The surface this antibody Fv covers is largely helical, a stretch where arginines and glutamates lie beside small and nonpolar side chains. It belongs to a target listed as 3-deoxy-D-manno-octulosonic acid transferase, though the sequence may be just one domain of that protein.

Target sequence: MTDVVDSDELMRRMQRARSCAAREERTWRERHEELRSSDPEAAREAAVRTVAYETVLRVLDEVLTPGRHAGDG

Starting antibody: VH: QVQLVQSGAEVKKPGASVKVSCKAFGYIFTDYAIHWVRQAPGQGLEWVGWINRNGSLTNYAQKFQGRVTMTRDTSISTAYMELSRLRSDDTAVYYCARKPYGKDYLDIWGQGTMVTVSS VL: DIQMTQSPSSVSASVGDRVTIACRASESILGFLNWYQQRPGKAPQLLIYAATSLHSGVPSRFSGSGSGTDFTLTINSLQPEDFATYYCQQDYSLPETFGGGTKLEIK

In silico complex, binder last:
């Protein structure tokens, strides 16, 4: 029955997801840089994907940062 | 210590050429593209162009096309910008800056090289 | 070419004030917007990248916001060392272009 994931395993899964998103963000950012001079339309598509993975990273960082509300003002 | 050190100030006559060097210290030179940005006295920043990590690709702003050449020599961790057929409105501080692998920003800048073009 | 328009061109403020600087792109650049600080006689230094991310070592009183065409740099609790000129820059499409700069004067 138990679909409950213990807290250590959940943290490992989230950290792995963050690592994957970071790799994807880096890949698409590189493609954007490489394509800007030769294929602007493909570069725009790469830029959209870069921003998407940046957003995923921000969400994951909010989840992974302890005390996200405390004293941040 | 990570830094970019540029060659010294140059005074040139109209019609001459100038070659500015930018030597990298403290990091793996071939992991970074090099951008060149200039600033005329009292003015803002203007992008001149860039050269990719291994030197196989360059791109120049249209106003410099045909007058600027960017190169790099990985054996001495040095990038170069050569600007030809100088005119008085080329008087500016010329900066080199590096772009980190996988990022779209210029994190380390050289100290700048003043190029003065006067008759 | 994507034109970057900064406003105001200069601002005078006191230590402790909150200052905002606006940057507008002539077309969408998504979040491909960087902010640089340039102190008199010095090279520019990166403050913020990807519109909202603070570069390493930048004090938390600096923040960036915006996406698309409208972006803002905010300095909370202005300090004497913040006297400088600030530039936005897009790296979405070539050629890369800078805003005209905003000179911040501490009165």
């Amino acid at each position: 029955m138990t679909d409950v994931v213990d807290s250590d395993e959940l943290m490992r899964r989230m950290q792995r997801a963050r690592s994957c998103a970071a790799r994807e963000e880096r890949t698409w950012r590189e493609r954007h840089e490489e394509l800007r001079s030769s294929d602007p339309e493909a570069a725009r598509e790469a830029a959209v994907r870069t921003v998407a993975y940046e957003t995923v990273l921000r969400v994951l960082d909010e989840v992974l940062t302890p005390g996200r509300h405390a004293g941040d003002g | 210590q990570v830094q970019l050190v540029q060659s010294g100030a140059e005074v040139k006559k109209p019609g001459a050429s100038v070659k500015v060097s930018c030597k990298a210290f403290g990091y793996i030179f071939t992991d970074y593209a090099i951008h060149w940005v200039r600033q005329a006295p009292g003015q803002g920043l203007e992008w001149v162009g860039w050269i990719n990590r291994n030197g196989s690709l360059t791109n120049y702003a249209q106003k410099f096309q045909g007058r600027v050449t960017m190169t790099r020599d990985t054996s001495i961790s040095t990038a170069y910008m050569e600007l030809s057929r100088l005119r008085s409105d080329d008087t500016a501080v010329y900066y080199c800056a590096r772009k980190p692998y996988g990022k779209d920003y210029l994190d380390i800048w050289g100290q700048g090289t003043m190029v003065t073009v006067s008759s | 070419d994507i034109q970057m328009t900064q406003s105001p061109s200069s601002v005078s403020a006191s230590v402790g004030d909150r200052v905002t600087i606006a940057c507008r792109a002539s077309e969408s650049i998504l979040g491909f917007l960087n902010w640089y600080q340039q102190r008199p006689g010095k090279a520019p230094q990166l403050l913020i990248y990807a519109a909202t991310s603070l570069h390493s070592g930048v004090p938390s009183r600096f923040s960036g916001s915006g996406s698309g065409t409208d972006f803002t740099l905010t300095i909370n609790s202005l300090q004497p060392e913040d006297f400088a000129t600030y530039y936005c820059q897009q790296d979405y499409s070539l050629p890369e272009t800078f805003g005209g700069g905003t000179k911040l004067e501490i009165k």

Every structure and outcome here is a computed prediction, and none is a laboratory measurement. Antibody residues carry HC or LC, for heavy or light chain, and numbered residues without either label belong to the target. Numbering runs sequentially along each chain and follows no antibody scheme. Each mutant is made from and compared with the template, meaning the best design so far.

Q: LC Gly31 sits in CDR-L1, and its contacts are unknown because the starting antibody has no reliable placement on the target. What does LC G31T do?

A: Predicted binding is stronger, and this mutant becomes the template. The antibody now takes a defined position, with LC Thr31 hydrogen-bonding to Glu54. Threonine offers the carboxylate a hydroxyl that glycine lacks, and it may also steady the loop.

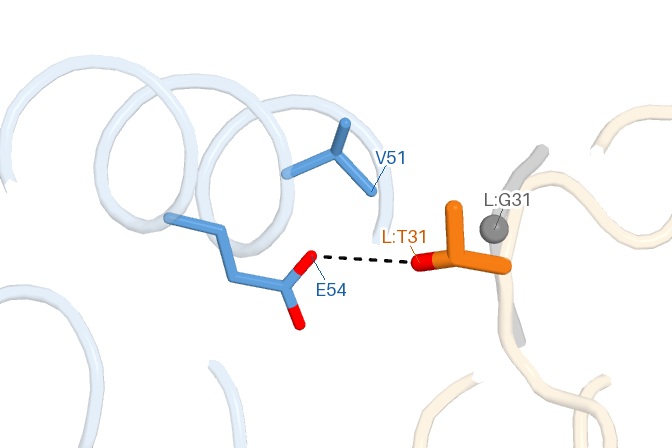
LC G31T near target Val51 and Glu54, with the old residue in gray, the new side chain in orange and the target's residues in blue. In every panel, a dashed line is a polar contact in that particular model; the text goes by what most predictions agree on, which may be fewer bonds.

Q: HC Trp50, in CDR-H2, only grazes Ser37. How does HC W50L fare?

A: It is predicted to be harmless but no help, so the template keeps tryptophan. Leucine makes no lasting contact with the target, which suggests that the light touch on Ser37 contributes little in this template.

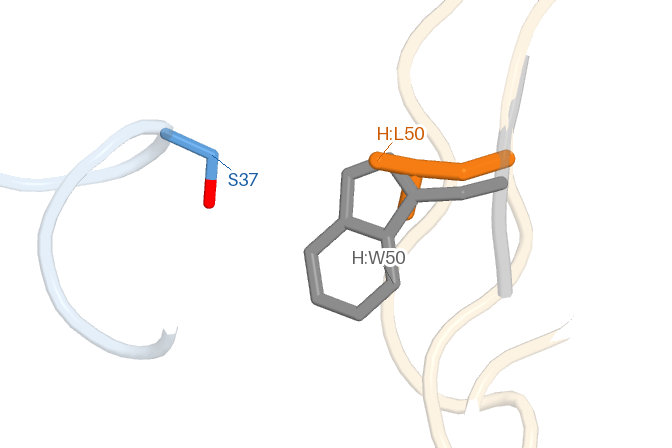
HC W50L beside target Ser37.

Q: HC Lys99, in CDR-H3, lies near another positive charge, Arg36. What follows from HC K99R?

A: Predicted affinity decreases sharply, and lysine stays. The mutant cannot be placed with confidence. Arginine preserves the charge, but its broader guanidinium group may be harder to accommodate next to Arg36.

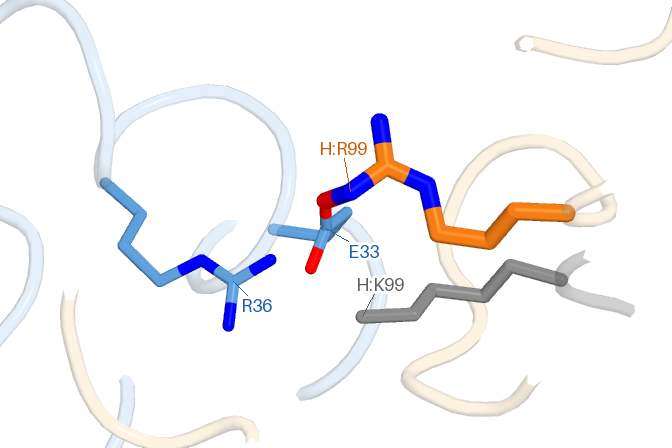
HC K99R with target Glu33 and Arg36.

Q: The ring of LC Phe32, in CDR-L1, rests against His32, Ala47 and Thr50 of the target. How does LC F32S compare?

A: It ranks far worse and is dropped. No dependable binding position emerges, probably because a small, polar serine cannot cover the patch that the ring spans.

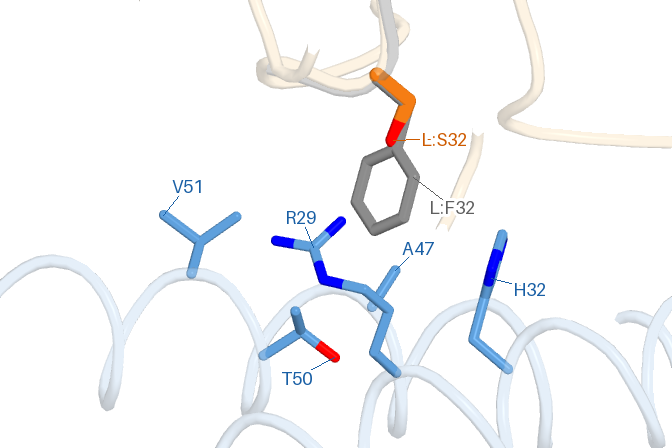
LC F32S laid onto the template's pose, with target Arg29, His32, Ala47, Thr50 and Val51.

Q: LC Leu94, in CDR-L3, lies against Arg36 and Ser37. What happens with LC L94A?

A: Predicted binding is much weaker, so leucine remains. The arrangement of the complex becomes uncertain. Even a charged residue such as arginine has a hydrocarbon stem to lean on, and alanine is probably too short to reach it.

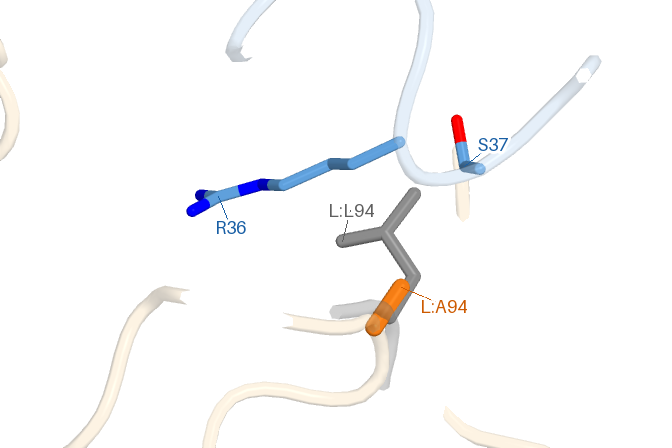
LC L94A next to target Arg36 and Ser37.

Q: LC Glu96, also in CDR-L3, presses against Arg36 and forms a salt bridge with it. What is the effect of LC E96W?

A: The mutation is predicted to impair binding severely and is not kept. The antibody has no clear placement. Tryptophan cannot supply the negative charge that pairs with Arg36, and its bulk may crowd the site too.

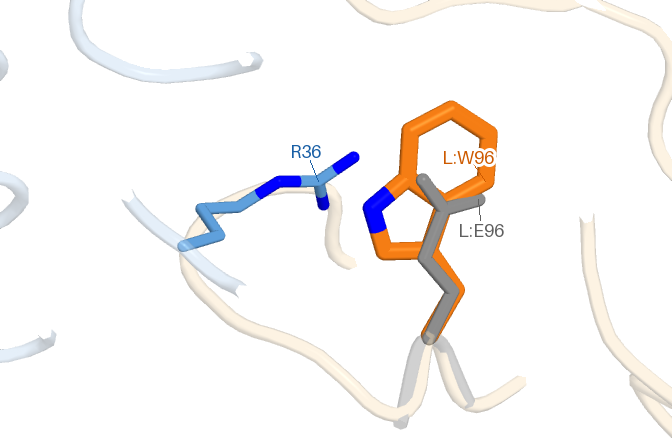
LC E96W overlaid on the template's pose, beside target Arg36.

Q: HC Gly102, in CDR-H3, brushes Arg26, Arg29 and Glu30. Where does HC G102T rank?

A: It ranks worse, and glycine stays. Threonine keeps only a faint contact with Arg29. Elsewhere, HC Trp50 gains a hydrogen bond to Glu33, while LC Glu96 comes close to that same negative residue. A branched side chain may constrain the loop, and the repulsion may outweigh the new bond.

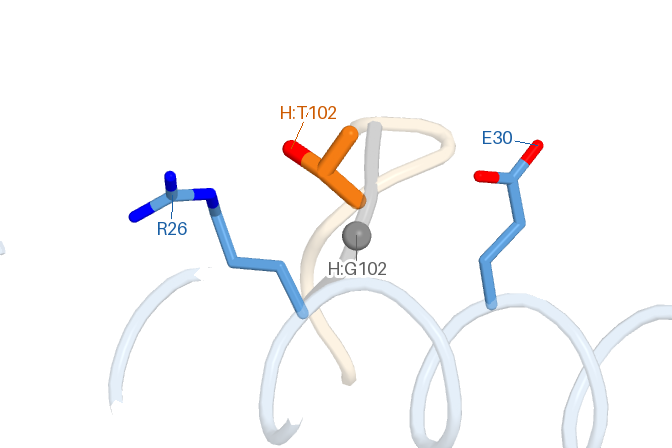
HC G102T with target Arg26 and Glu30.

Q: LC Tyr92, in CDR-L3, hydrogen-bonds through its backbone to His32 and leans on Ala47. What does LC Y92H bring?

A: Predicted affinity decreases, leaving the template unchanged. The mutant's position is too uncertain to read contacts from. One possibility is that the smaller, more polar imidazole is a poor neighbor for the methyl group of Ala47.

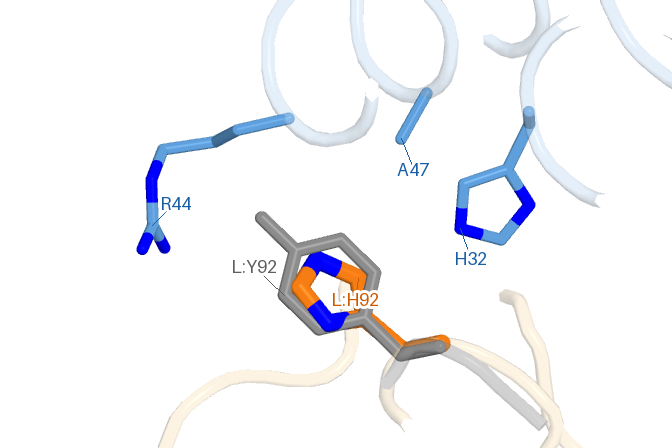
LC Y92H among target His32, Arg44 and Ala47.

Q: HC Lys103, in CDR-H3, has only glancing contact with Arg29 and Glu33. What comes of reversing its charge with HC K103D?

A: The reversal is predicted to be harmful and is set aside. The complex has no trustworthy arrangement, and such faint original contacts do not explain why. Added negative charge near Glu33 may play a part.

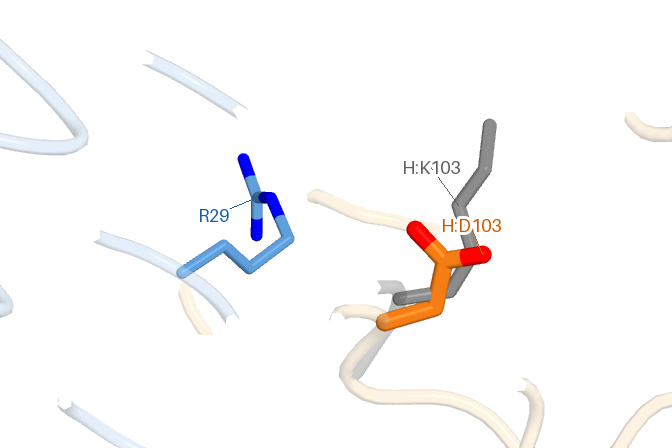
HC K103D laid onto the template's pose, near target Arg29.

Q: LC L94Y puts an aromatic ring where leucine meets Arg36 and Ser37. How does the design respond?

A: It ranks far worse, and leucine is retained. The antibody finds no convincing position. Taken with alanine, this suggests a space with a preferred size and shape, which a long, flat tyrosine fits poorly.

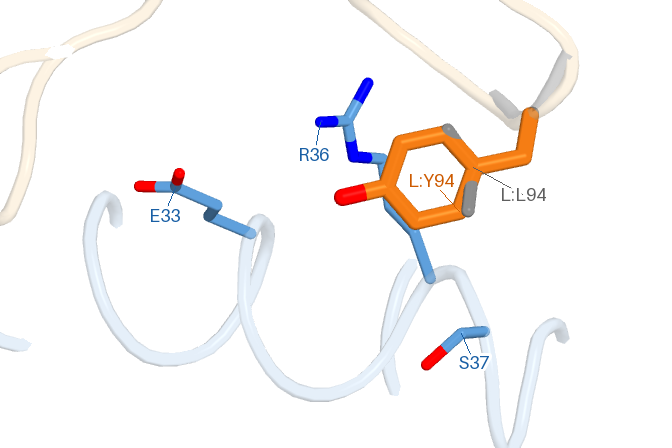
LC L94Y superimposed on the template's pose, with target Glu33, Arg36 and Ser37.

Q: And LC L94Q, which offers Arg36 and Ser37 a polar side chain of roughly leucine's size?

A: Predicted affinity decreases steeply, so the template stands. Again the placement is unresolved. Similar size seems insufficient, and leucine's nonpolar, branched tip probably matters as well.

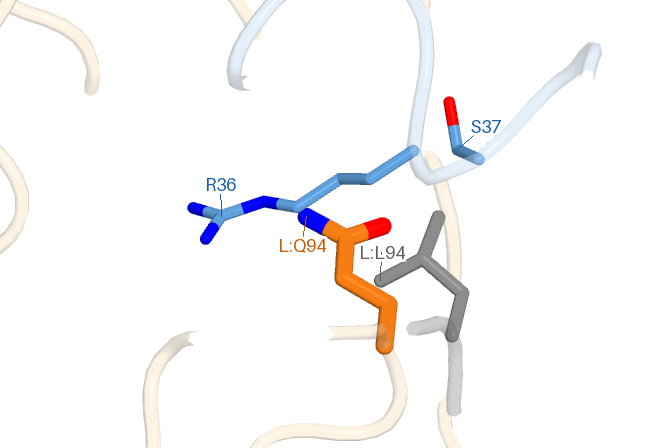
LC L94Q beside target Arg36 and Ser37.

Q: LC Y92L puts an aliphatic side chain in place of the tyrosine that touches Ala47 and bonds through its backbone to His32. What is the result?

A: It is predicted to improve binding and joins LC G31T in the template. The backbone hydrogen bond to His32 survives, while the packing against Ala47 goes, so the contacts alone do not explain the gain. With leucine ahead of tyrosine and histidine behind it, the position may favor a less polar side chain.

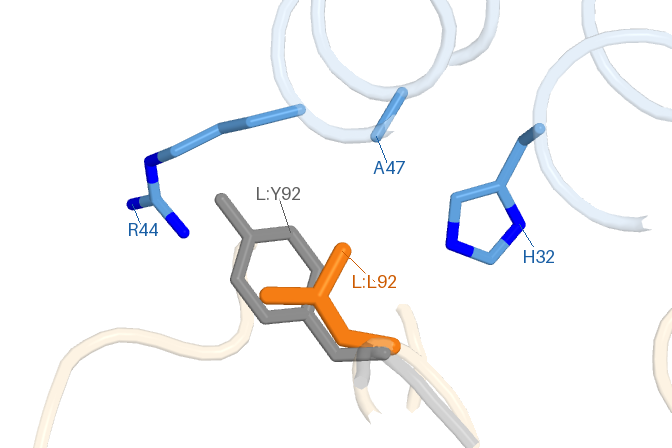
LC Y92L among target His32, Arg44 and Ala47.

Q: In this template, HC Lys99 still sits close to the like charge of Arg36. What does HC K99R do here?

A: Predicted binding is again much weaker, and lysine is kept. No reliable complex results. The repeat suggests that arginine's shape suits this spot poorly whether LC position 92 holds tyrosine or leucine.

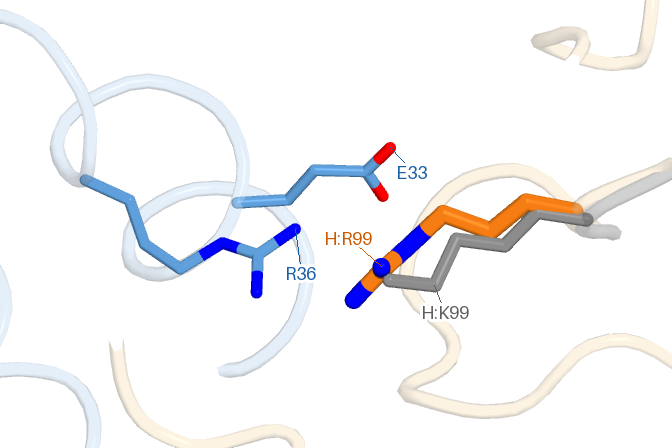
HC K99R laid onto the template's pose, with target Glu33 and Arg36.

Q: LC Ser53, in CDR-L2, has no consistent contact with the target. How does LC S53M rank?

A: It ranks about the same and is not carried forward. Methionine finds no regular partner either, so this position probably lies outside the working interface.

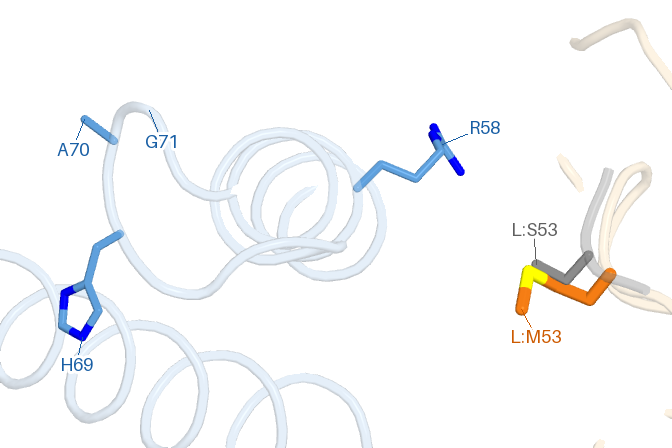
LC S53M with target Arg58, His69, Ala70 and Gly71.

Q: LC Asp91, in CDR-L3, uses its backbone to hydrogen-bond to Arg36. What happens when LC D91T removes its charge?

A: Predicted affinity increases, and the mutant becomes the template. The backbone bond persists, and the new contacts appear on the other chain. HC Trp50 settles against Glu33, HC Lys99 forms a salt bridge with Glu33, and the backbone of HC Gly102 hydrogen-bonds to Glu30. Removing a negative charge plausibly lets the heavy chain engage these glutamates more easily.

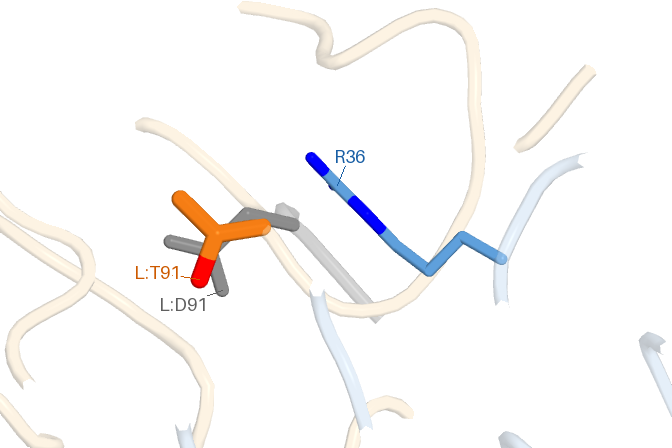
LC D91T next to target Arg36.

Q: LC Phe32 still covers His32, Ala47 and Thr50 of the target. What does adding a hydroxyl through LC F32Y do?

A: It is predicted to impair binding, so phenylalanine stays. Tyrosine holds on to His32 and Ala47 but loses Thr50. The contacts of HC Trp50 and HC Lys99 with Glu33 also disappear, as does the bond from HC Gly102 to Glu30. The hydroxyl may fit this patch poorly enough to disturb the neighboring chain.

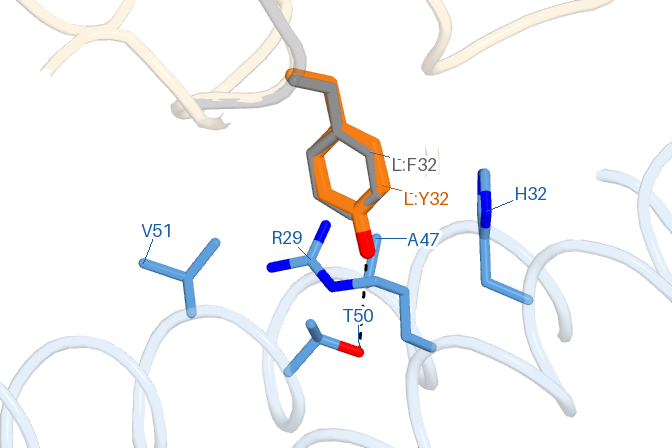
LC F32Y with target Arg29, His32, Ala47, Thr50 and Val51.

Q: With LC Thr91 and LC Leu92 now in its loop, LC Leu94 continues to rest on Arg36 and Ser37. How does LC L94Q fare in this setting?

A: It ranks far worse and is discarded. This time the antibody adopts a shifted position, where glutamine touches both residues and makes a backbone-to-backbone hydrogen bond with Arg36. HC Trp50 and HC Asn59 gain packing against Ser37, and HC Asn59 bonds to its backbone. However, HC Trp50 leaves Glu33, HC Gly102 loses its bond to Glu30, and HC Asp104 no longer lies against Arg29. The gains apparently cannot repay those losses, which suggests that leucine helps align the whole interface.

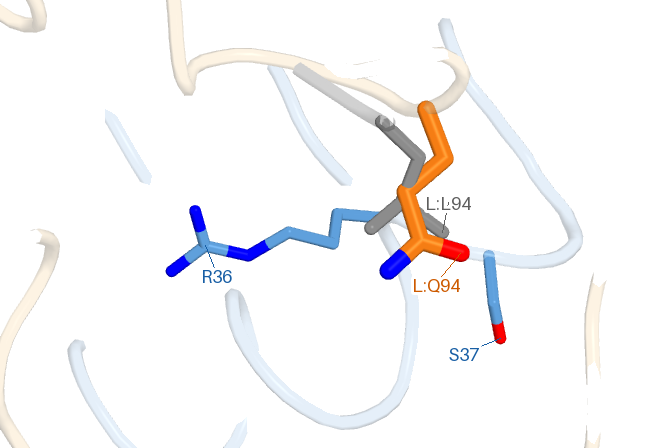
LC L94Q with target Arg36 and Ser37.

The best design overall carries LC G31T/D91T/Y92L. It ranks far better than the start, and its predicted interface is moderately confident.

Its sequence is: VH: QVQLVQSGAEVKKPGASVKVSCKAFGYIFTDYAIHWVRQAPGQGLEWVGWINRNGSLTNYAQKFQGRVTMTRDTSISTAYMELSRLRSDDTAVYYCARKPYGKDYLDIWGQGTMVTVSS VL: DIQMTQSPSSVSASVGDRVTIACRASESILTFLNWYQQRPGKAPQLLIYAATSLHSGVPSRFSGSGSGTDFTLTINSLQPEDFATYYCQQTLSLPETFGGGTKLEIK

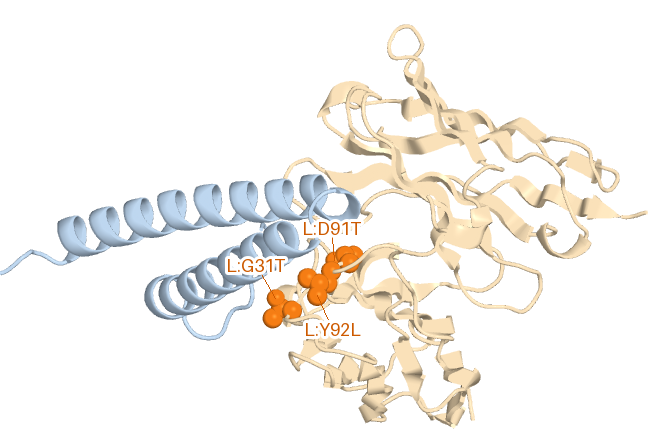
The whole final complex, with the target in pale blue, the antibody in pale orange and the side chains that differ from the start as orange spheres.

The predictions favor a binder that combines closely fitted nonpolar side chains with well-placed charges. In CDR-L1, that means phenylalanine at LC 32 against the target's His32, Ala47 and Thr50, and a hydrogen-bonding threonine at LC 31 for Glu54. In CDR-L3, Arg36 is best met by leucine at LC 94 and a negative glutamate at LC 96. LC 91 and LC 92 bond through their backbones, yet their side chains matter, with neutral threonine and nonpolar leucine preferred, respectively.

In CDR-H3, the predictions favor HC Lys99 pairing with Glu33, HC Gly102 bringing its backbone to Glu30, and lysine over aspartate at HC 103. The modelled interface also has LC Leu30 on Ala47, Val48 and Val51, LC Tyr49 on Gly73, HC Asn59 bonded to Ser37, HC Tyr101 on Glu30 and HC Asp104 paired with Arg29, although no mutant tests these positions.

The changes to avoid are shrinking the nonpolar anchors at LC 32 and LC 94, making them bulkier or more polar, and taking away the acidic partner of Arg36. Even swaps that look conservative, arginine at HC 99 and tyrosine at LC 32, are predicted to weaken binding to this surface.